The target is small ribosomal subunit protein uS5 from Chlamydia abortus.

Target sequence: MTLSKNSHKEDQLEEKVLVVNRCSKVVKGGRKFSFSALILVGDGKGRLGYGFAKANELTDAIRKGGEAARKNLITIESLEGDSIPHEVLVDQDGAQLLLKPAKPGTGIVAGSRIRLILEMAGVKNIVAKSLGSNNPMNQVKAAFKALLSLSSRKDVLTRRKVTHD

Starting binder: DVAELFREAAEIFEELAEKTGSSFFKNIATAFMYFAEQAEAAAKGEDDDDDDDFNFDPDEVEDMEEMAKELLEEAKEYLKKLQ

The two are predicted to dock like this:
């Protein structure tokens, strides 16, 4: 293993490990193992991404996961102040996620994995309930699906009514 | 013990992260803290509050220990270069 390849990513994006798994496989010469890493990136201002990678070395899995996450950045344009504009429930392959707006001062009420995602997106006051599957990948996908499905208060009013003014 | 080794590695990588401003090193430190928690839980027989993604097979503990020692040595060398 070597750390000389550890390339810095000093572009205002913070990277955090959501999950690291050790994977082992029986091969001809005995057991061979690898690592998988699910990496979350975000700027705390609505830019958010996740990436998954496997590698034979821990450091490579983390590096590759971070690179994948940075290539798949999204922008959550529907965040309003420190919370979300409306309640949303999504289902992603058995992982269900319910997000509810919360008053200032509530903080993030969520399980640890979902809490990290919401923090990296820049949400400060929210209640989240994880239902169904606890599979980490599906939970992340559910969180992204939920955040992308949000509409601003302004956008909701426009969609519900044909504006006559 | 192996949990103590993982915590030591986490501390050194946290120091690297602080000196370099690197999220990469911080992520490595976080991974070692997670491994330490799993090793402590396995030693106590407690692993009922999260997924079983990290089940330490006894055979794998030795491999993980070797990995941690190698990375710890490299991290200490890198810190020396930063003076």
């Amino acid at each position: 293993m070597t750390l000389s390849k550890n390339s810095h990513k000093e572009d205002q994006l913070e990277e955090k490990v959501l999950v690291v798994n050790r994977c082992s496989k029986v091969v001809k010469g005995g057991r061979k193992f690898s690592f998988s890493a699910l990496i979350l990136v975000g700027d705390g201002k609505g830019r958010l991404g996740y990436g998954f990678a496997k590698a034979n070395e821990l450091t490579d899995a983390i590096r590759k996961g971070g690179e994948a996450a940075r290539k798949n950045l999204i922008t959550i344009e529907s965040l309003e102040g420190d919370s979300i504009p409306h309640e949303v429930l999504v289902d992603q392959d058995g992982a269900q996620l319910l997000l509810k707006p919360a008053k200032p001062g509530t903080g993030i009420v969520a399980g640890s994995r979902i809490r990290l995602i919401l923090e990296m997106a820049g949400v400060k006051n929210i209640v989240a309930k994880s239902l169904g599957s606890n599979n980490p990948m599906n939970q992340v996908k559910a969180a992204f699906k939920a955040l992308l499905s949000l509409s601003s208060r302004k956008d909701v009013l426009t969609r519900r009514k044909v504006t006559h003014d | 013990d192996v949990a103590e080794l993982f915590r030591e590695a986490a501390e050194i990588f946290e120091e690297l992260a602080e000196k370099t401003g690197s999220s990469f090193f911080k992520n490595i430190a976080t991974a070692f803290m997670y491994f330490a928690e799993q090793a402590e839980a396995a030693a106590k027989g407690e692993d009922d509050d999260d997924d079983d993604d990290f089940n330490f097979d006894p055979d794998e503990v030795e491999d993980m220990e070797e990995m941690a020692k190698e990375l710890l040595e490299e991290a200490k060398e890198y810190l020396k270069k930063l003076q």

Every structure and binding outcome here is a computed prediction, presumably a sensible guess, and none has been measured.

The first variant makes the swap D51->S in a binder loop, where the aspartate has no lasting contact with the target. Predicted binding is unchanged. Serine finds no partner either, which probably explains the indifference. The starting design remains the parent, the best design so far and the base for the next variant.

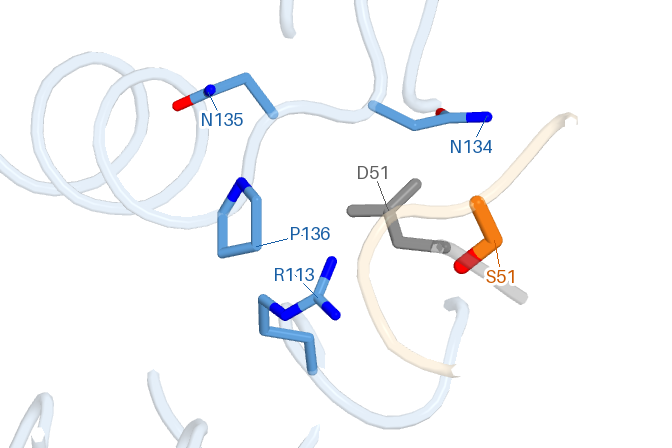
D51->S with target R113, N134, N135 and P136, showing the old side chain in gray, the new one in orange and target residues in blue. Here and below, any dashes link polar atoms that lie close in one sampled model; some don't hold up in repeat predictions, and the text doesn't count them.

Further along the loop, F54->D replaces a ring that rests on target V20 and N21. The variant ranks about the same, so the parent stays. Aspartate makes no steady contact, which suggests that the ring's packing adds little.

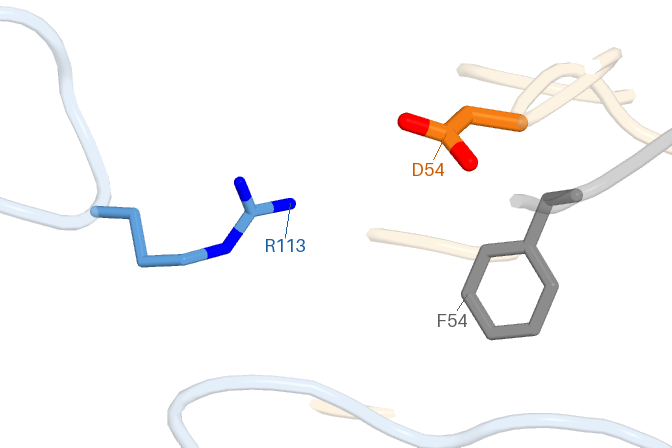
F54->D with target R113, the old binder overlaid on the new pose.

Next, Y34->Q in helix 2 is paired with D63->M in helix 3. The tyrosine only grazes target V20, while the aspartate forms a salt bridge with target R22 and touches F33. Predicted binding improves, and this becomes the parent. Glutamine hydrogen-bonds to the target backbone at L18 and V20, methionine lies against target F33 and F35, and binder D57 gains a salt bridge to target R31. An amide suits exposed strand backbone and a flexible nonpolar chain suits aromatic rings, so either swap could be responsible.

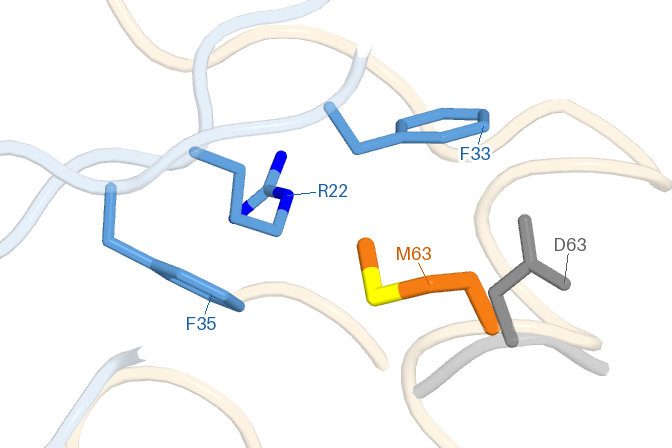
D63->M with target R22, F33 and F35.

L71->D changes a helix 3 leucine that sits against target T59. Predicted affinity drops sharply, and the swap is discarded. The binder can no longer be placed with confidence, plausibly because a short, charged side chain is costly to bury and cannot replace leucine's packing.

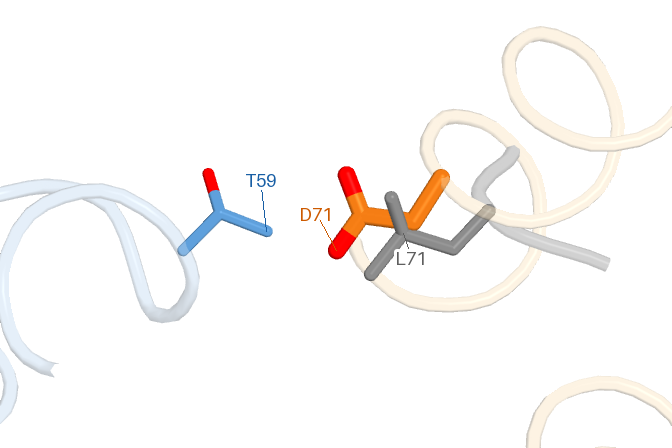
L71->D with target T59.

F24->Y and F54->M come together. Binder F24, in helix 2, nestles against target T59, I62 and R63, and in this parent F54 has a backbone hydrogen bond with target R22. The pair ranks worse and is dropped. Tyrosine still touches I62 and R63 and now hydrogen-bonds to the T59 backbone, while methionine has no steady contact. The added hydroxyl may fit poorly or the lost loop bond may matter, and this variant cannot separate them.

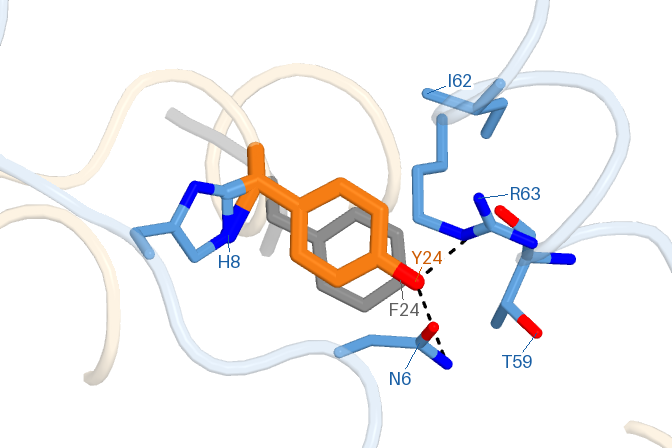
F24->Y with target N6, H8, T59, I62 and R63.

In helix 2, I28->W replaces another residue that leans on target T59. This is predicted to be very harmful, and isoleucine stays. No reliable bound arrangement emerges, probably because tryptophan is too bulky for the space against the target helix.

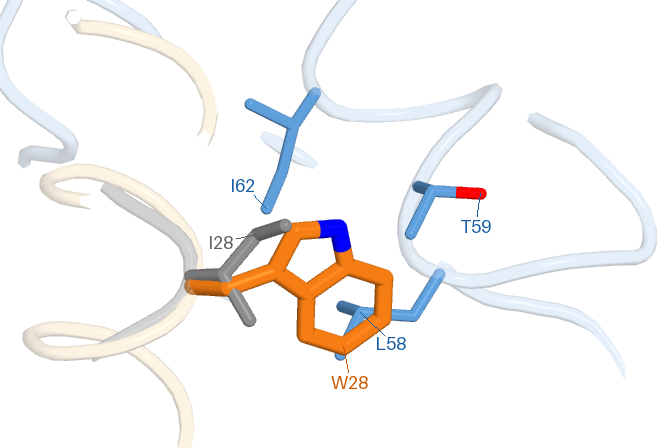
I28->W overlaid on the parent's pose, with target L58, T59 and I62.

Next door, A29->G alters an alanine with no steady target contact. The swap is predicted to be harmless, but brings no gain and is not kept. Glycine makes no contact either, and any cost to helix stability seems small.

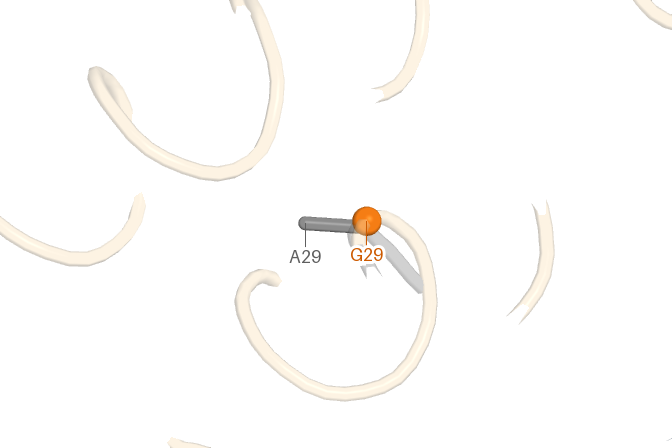
A29->G, with no target residue near enough to draw.

S23->Y changes a helix 2 serine that touches target E15. Predicted affinity increases, and tyrosine joins the parent. It lies against both E14 and E15 of the target, and binder T30 now meets target V17. The broad ring likely covers strand surface that serine cannot reach.

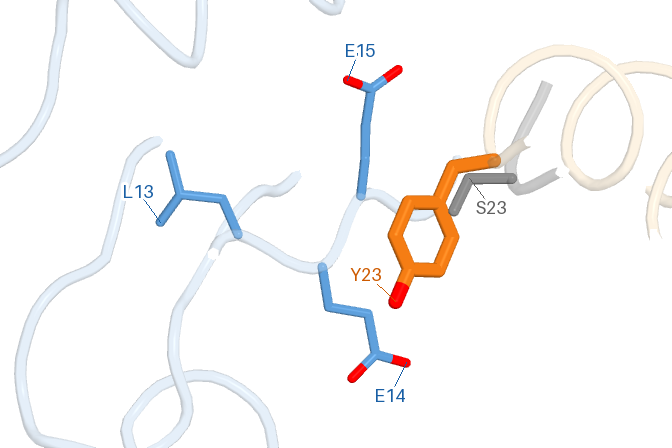
S23->Y with target L13, E14 and E15.

Q38->I replaces a helix 2 glutamine that hydrogen-bonds to target R22. Predicted binding is reduced, so the parent stands. Isoleucine's side chain cannot accept a hydrogen bond and finds no steady contact in exchange, which probably accounts for the loss.

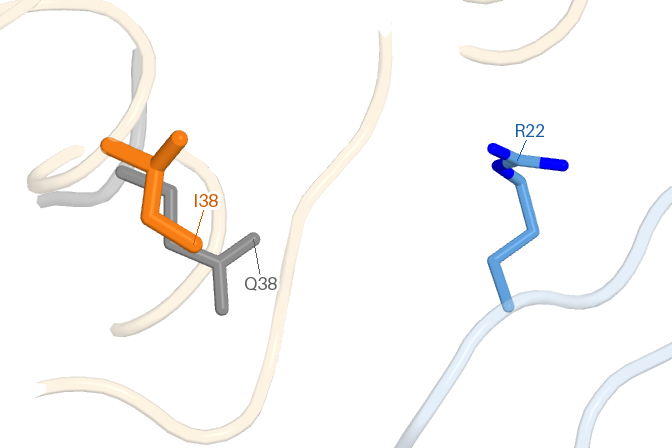
Q38->I with target R22.

Q38->Y exchanges that same partner of target R22 for an aromatic residue. It too ranks worse and is set aside. Tyrosine does not settle on the target, and binder M63 loses touch with target F35. Together, these swaps suggest that glutamine has a useful reach and polarity for R22.

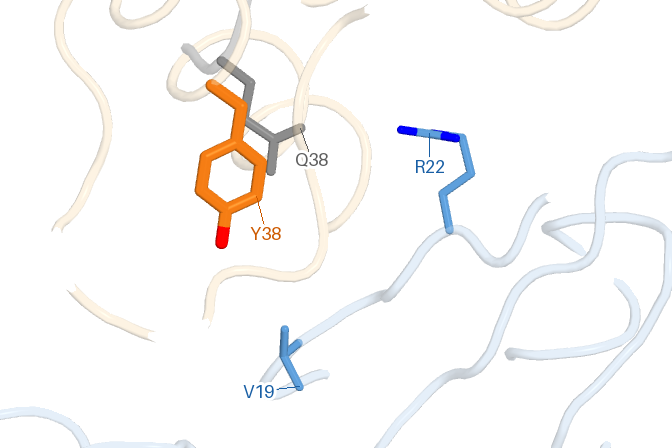
Q38->Y with target V19 and R22.

With T30->S, a helix 2 residue resting on target V17 loses a methyl group. Predicted affinity holds steady, and the parent keeps threonine. Serine only brushes V17, so this packing appears to be a minor contribution.

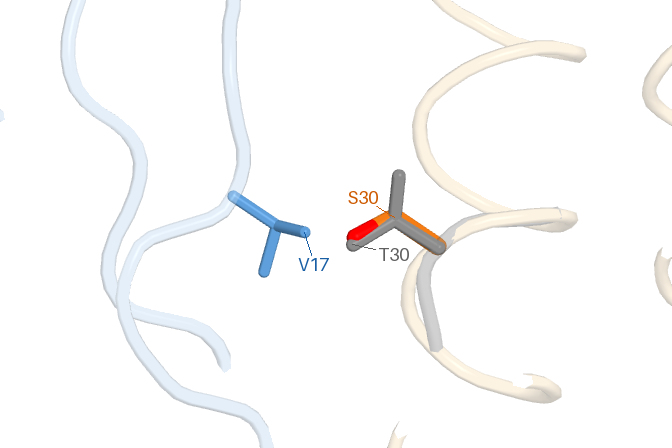
T30->S with target V17.

The next variant combines F56->L in the loop with P58->E and V61->E in helix 3. None of the old residues touches the target consistently. The result ranks level with the parent and is not adopted. Leucine reaches target R22 and the glutamates find no partner, so the new contact seems either unimportant or offset by the other changes.

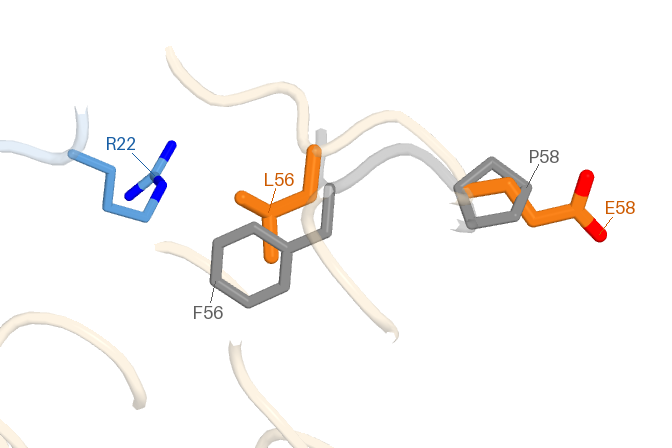
F56->L and P58->E with target R22.

N27->D in helix 2 arrives with E70->R and K80->R in helix 3. The asparagine hydrogen-bonds to target E15 and the V17 backbone and touches K16 and V17, while binder E70 and K80 have no steady partners. Predicted binding is improved, and all three swaps enter the parent. Binder R70 forms a salt bridge with target E57, and R80 stays unengaged. D27 keeps the backbone bond and sits against target E15, V17 and I62, though this puts its negative charge near that of E15. The salt bridge is a plausible source of the gain, but no swap is tested alone.

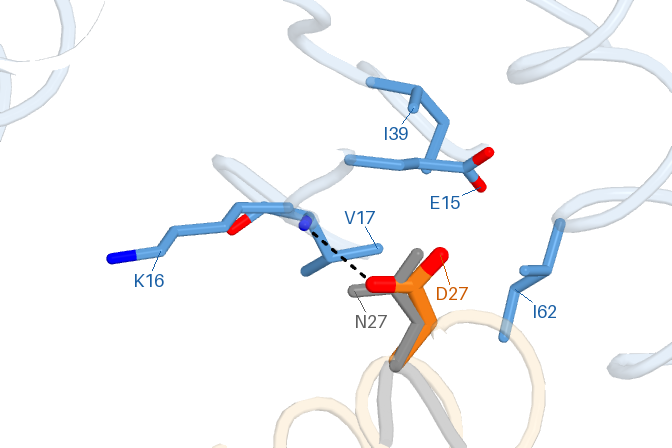
N27->D with target E15, K16, V17, I39 and I62.

In helix 1, F13->I replaces a ring that contacts target L3. The swap is predicted to be harmful and is left behind. Isoleucine loses that contact, presumably for lack of reach, and new packing between binder Q34 and target V20 apparently does not compensate.

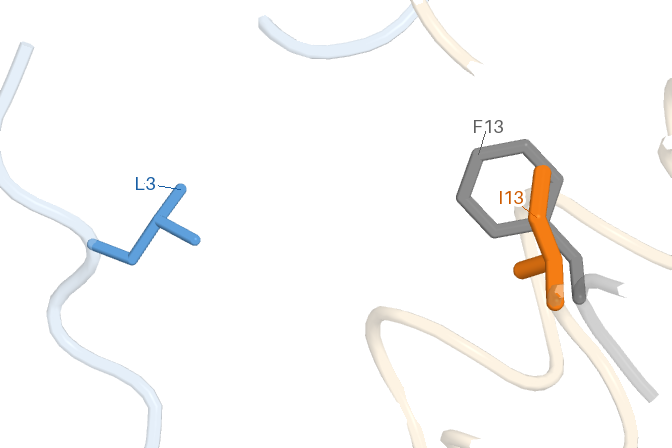
F13->I with target L3.

F24->V and D27->E both fall in helix 2. In this parent, the phenylalanine touches target N6, T59, I62 and R63, while the aspartate bonds to the target's V17 backbone and lies against E15, V17 and I62. The variant ranks far worse and is rejected. It yields no trustworthy placement on the target. Valine may leave a gap, the longer glutamate may spoil the backbone bond, or both.

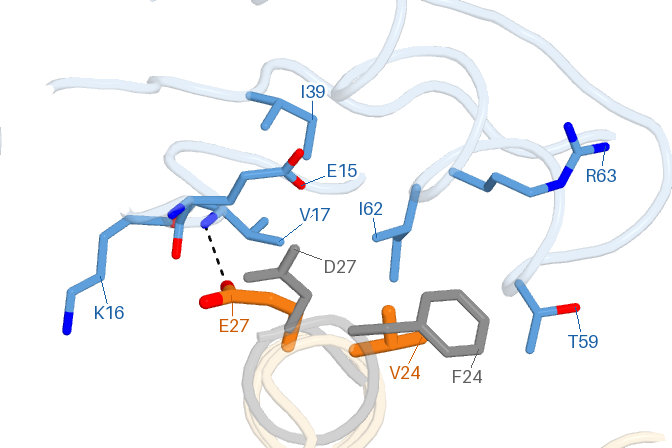
D27->E and F24->V with target E15, K16, V17, I39, T59, I62 and R63.

Further along helix 2 come A31->K and F35->M. The alanine sits against target V20 and L58, and binder F35 meets target V20, R22, L58 and the target's own F35. Predicted affinity decreases greatly, so neither swap is kept. The bound position is uncertain. Lysine likely pushes bulk and charge into a tight nonpolar patch, though losing the ring could matter as much.

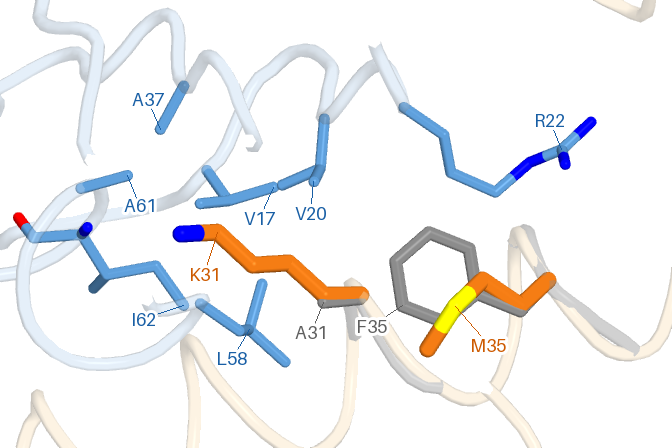
F35->M and A31->K overlaid on the parent's pose, with target V17, V20, R22, A37, L58, A61 and I62.

F25->L changes a helix 2 ring that lies against target L3. Predicted binding is essentially unchanged, and phenylalanine stays. Leucine touches L3 as well, which suggests that a smaller nonpolar side chain is enough here.

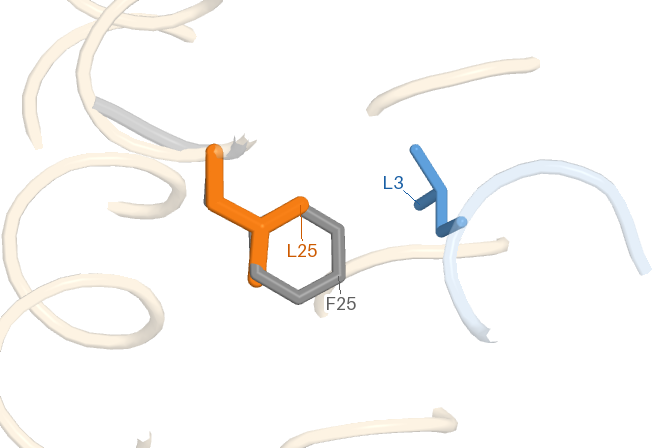
F25->L with target L3.

The best design overall carries S23->Y, N27->D, Y34->Q, D63->M, E70->R and K80->R. It ranks far better than the start, and its interface is predicted with confidence.

Final binder: DVAELFREAAEIFEELAEKTGSYFFKDIATAFMQFAEQAEAAAKGEDDDDDDDFNFDPDEVEMMEEMAKRLLEEAKEYLRKLQ

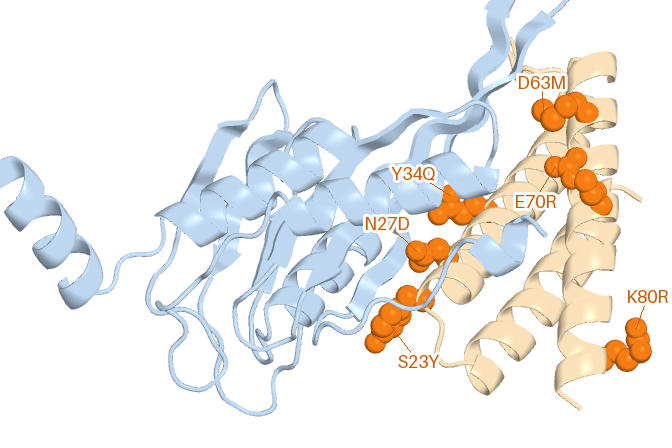
The whole final complex, with the target in pale blue, the binder in pale orange and side chains that differ from the start as orange spheres.

For this target, the predictions favor a closely fitted nonpolar face on binder helices 2 and 3. Binder F24, I28 and L71 gather around target T59, while the small A31 and aromatic F35 cover target V20 and L58. Methionines at binder positions 63, 64 and 67 lie against target F35. Beside target L3, binder position 13 prefers phenylalanine to isoleucine, whereas position 25 accepts leucine.

Around that face, the predictions favor tyrosine at 23 over target E14 and E15, and glutamine at 38 to hydrogen-bond with target R22. The best design also bonds to the target's strand backbone through D27 and Q34 and pairs R70 with target E57, although these residues, like M63, are only tested in combination.

The things to avoid are a negative charge at binder position 71, great bulk at 28 and loss of the hydrogen bond at 38, along with the pairings of V24 with E27, K31 with M35, and Y24 with M54. The single swaps at 29, 30, 51 and 54, and the combined swaps at 56, 58 and 61, make little predicted difference.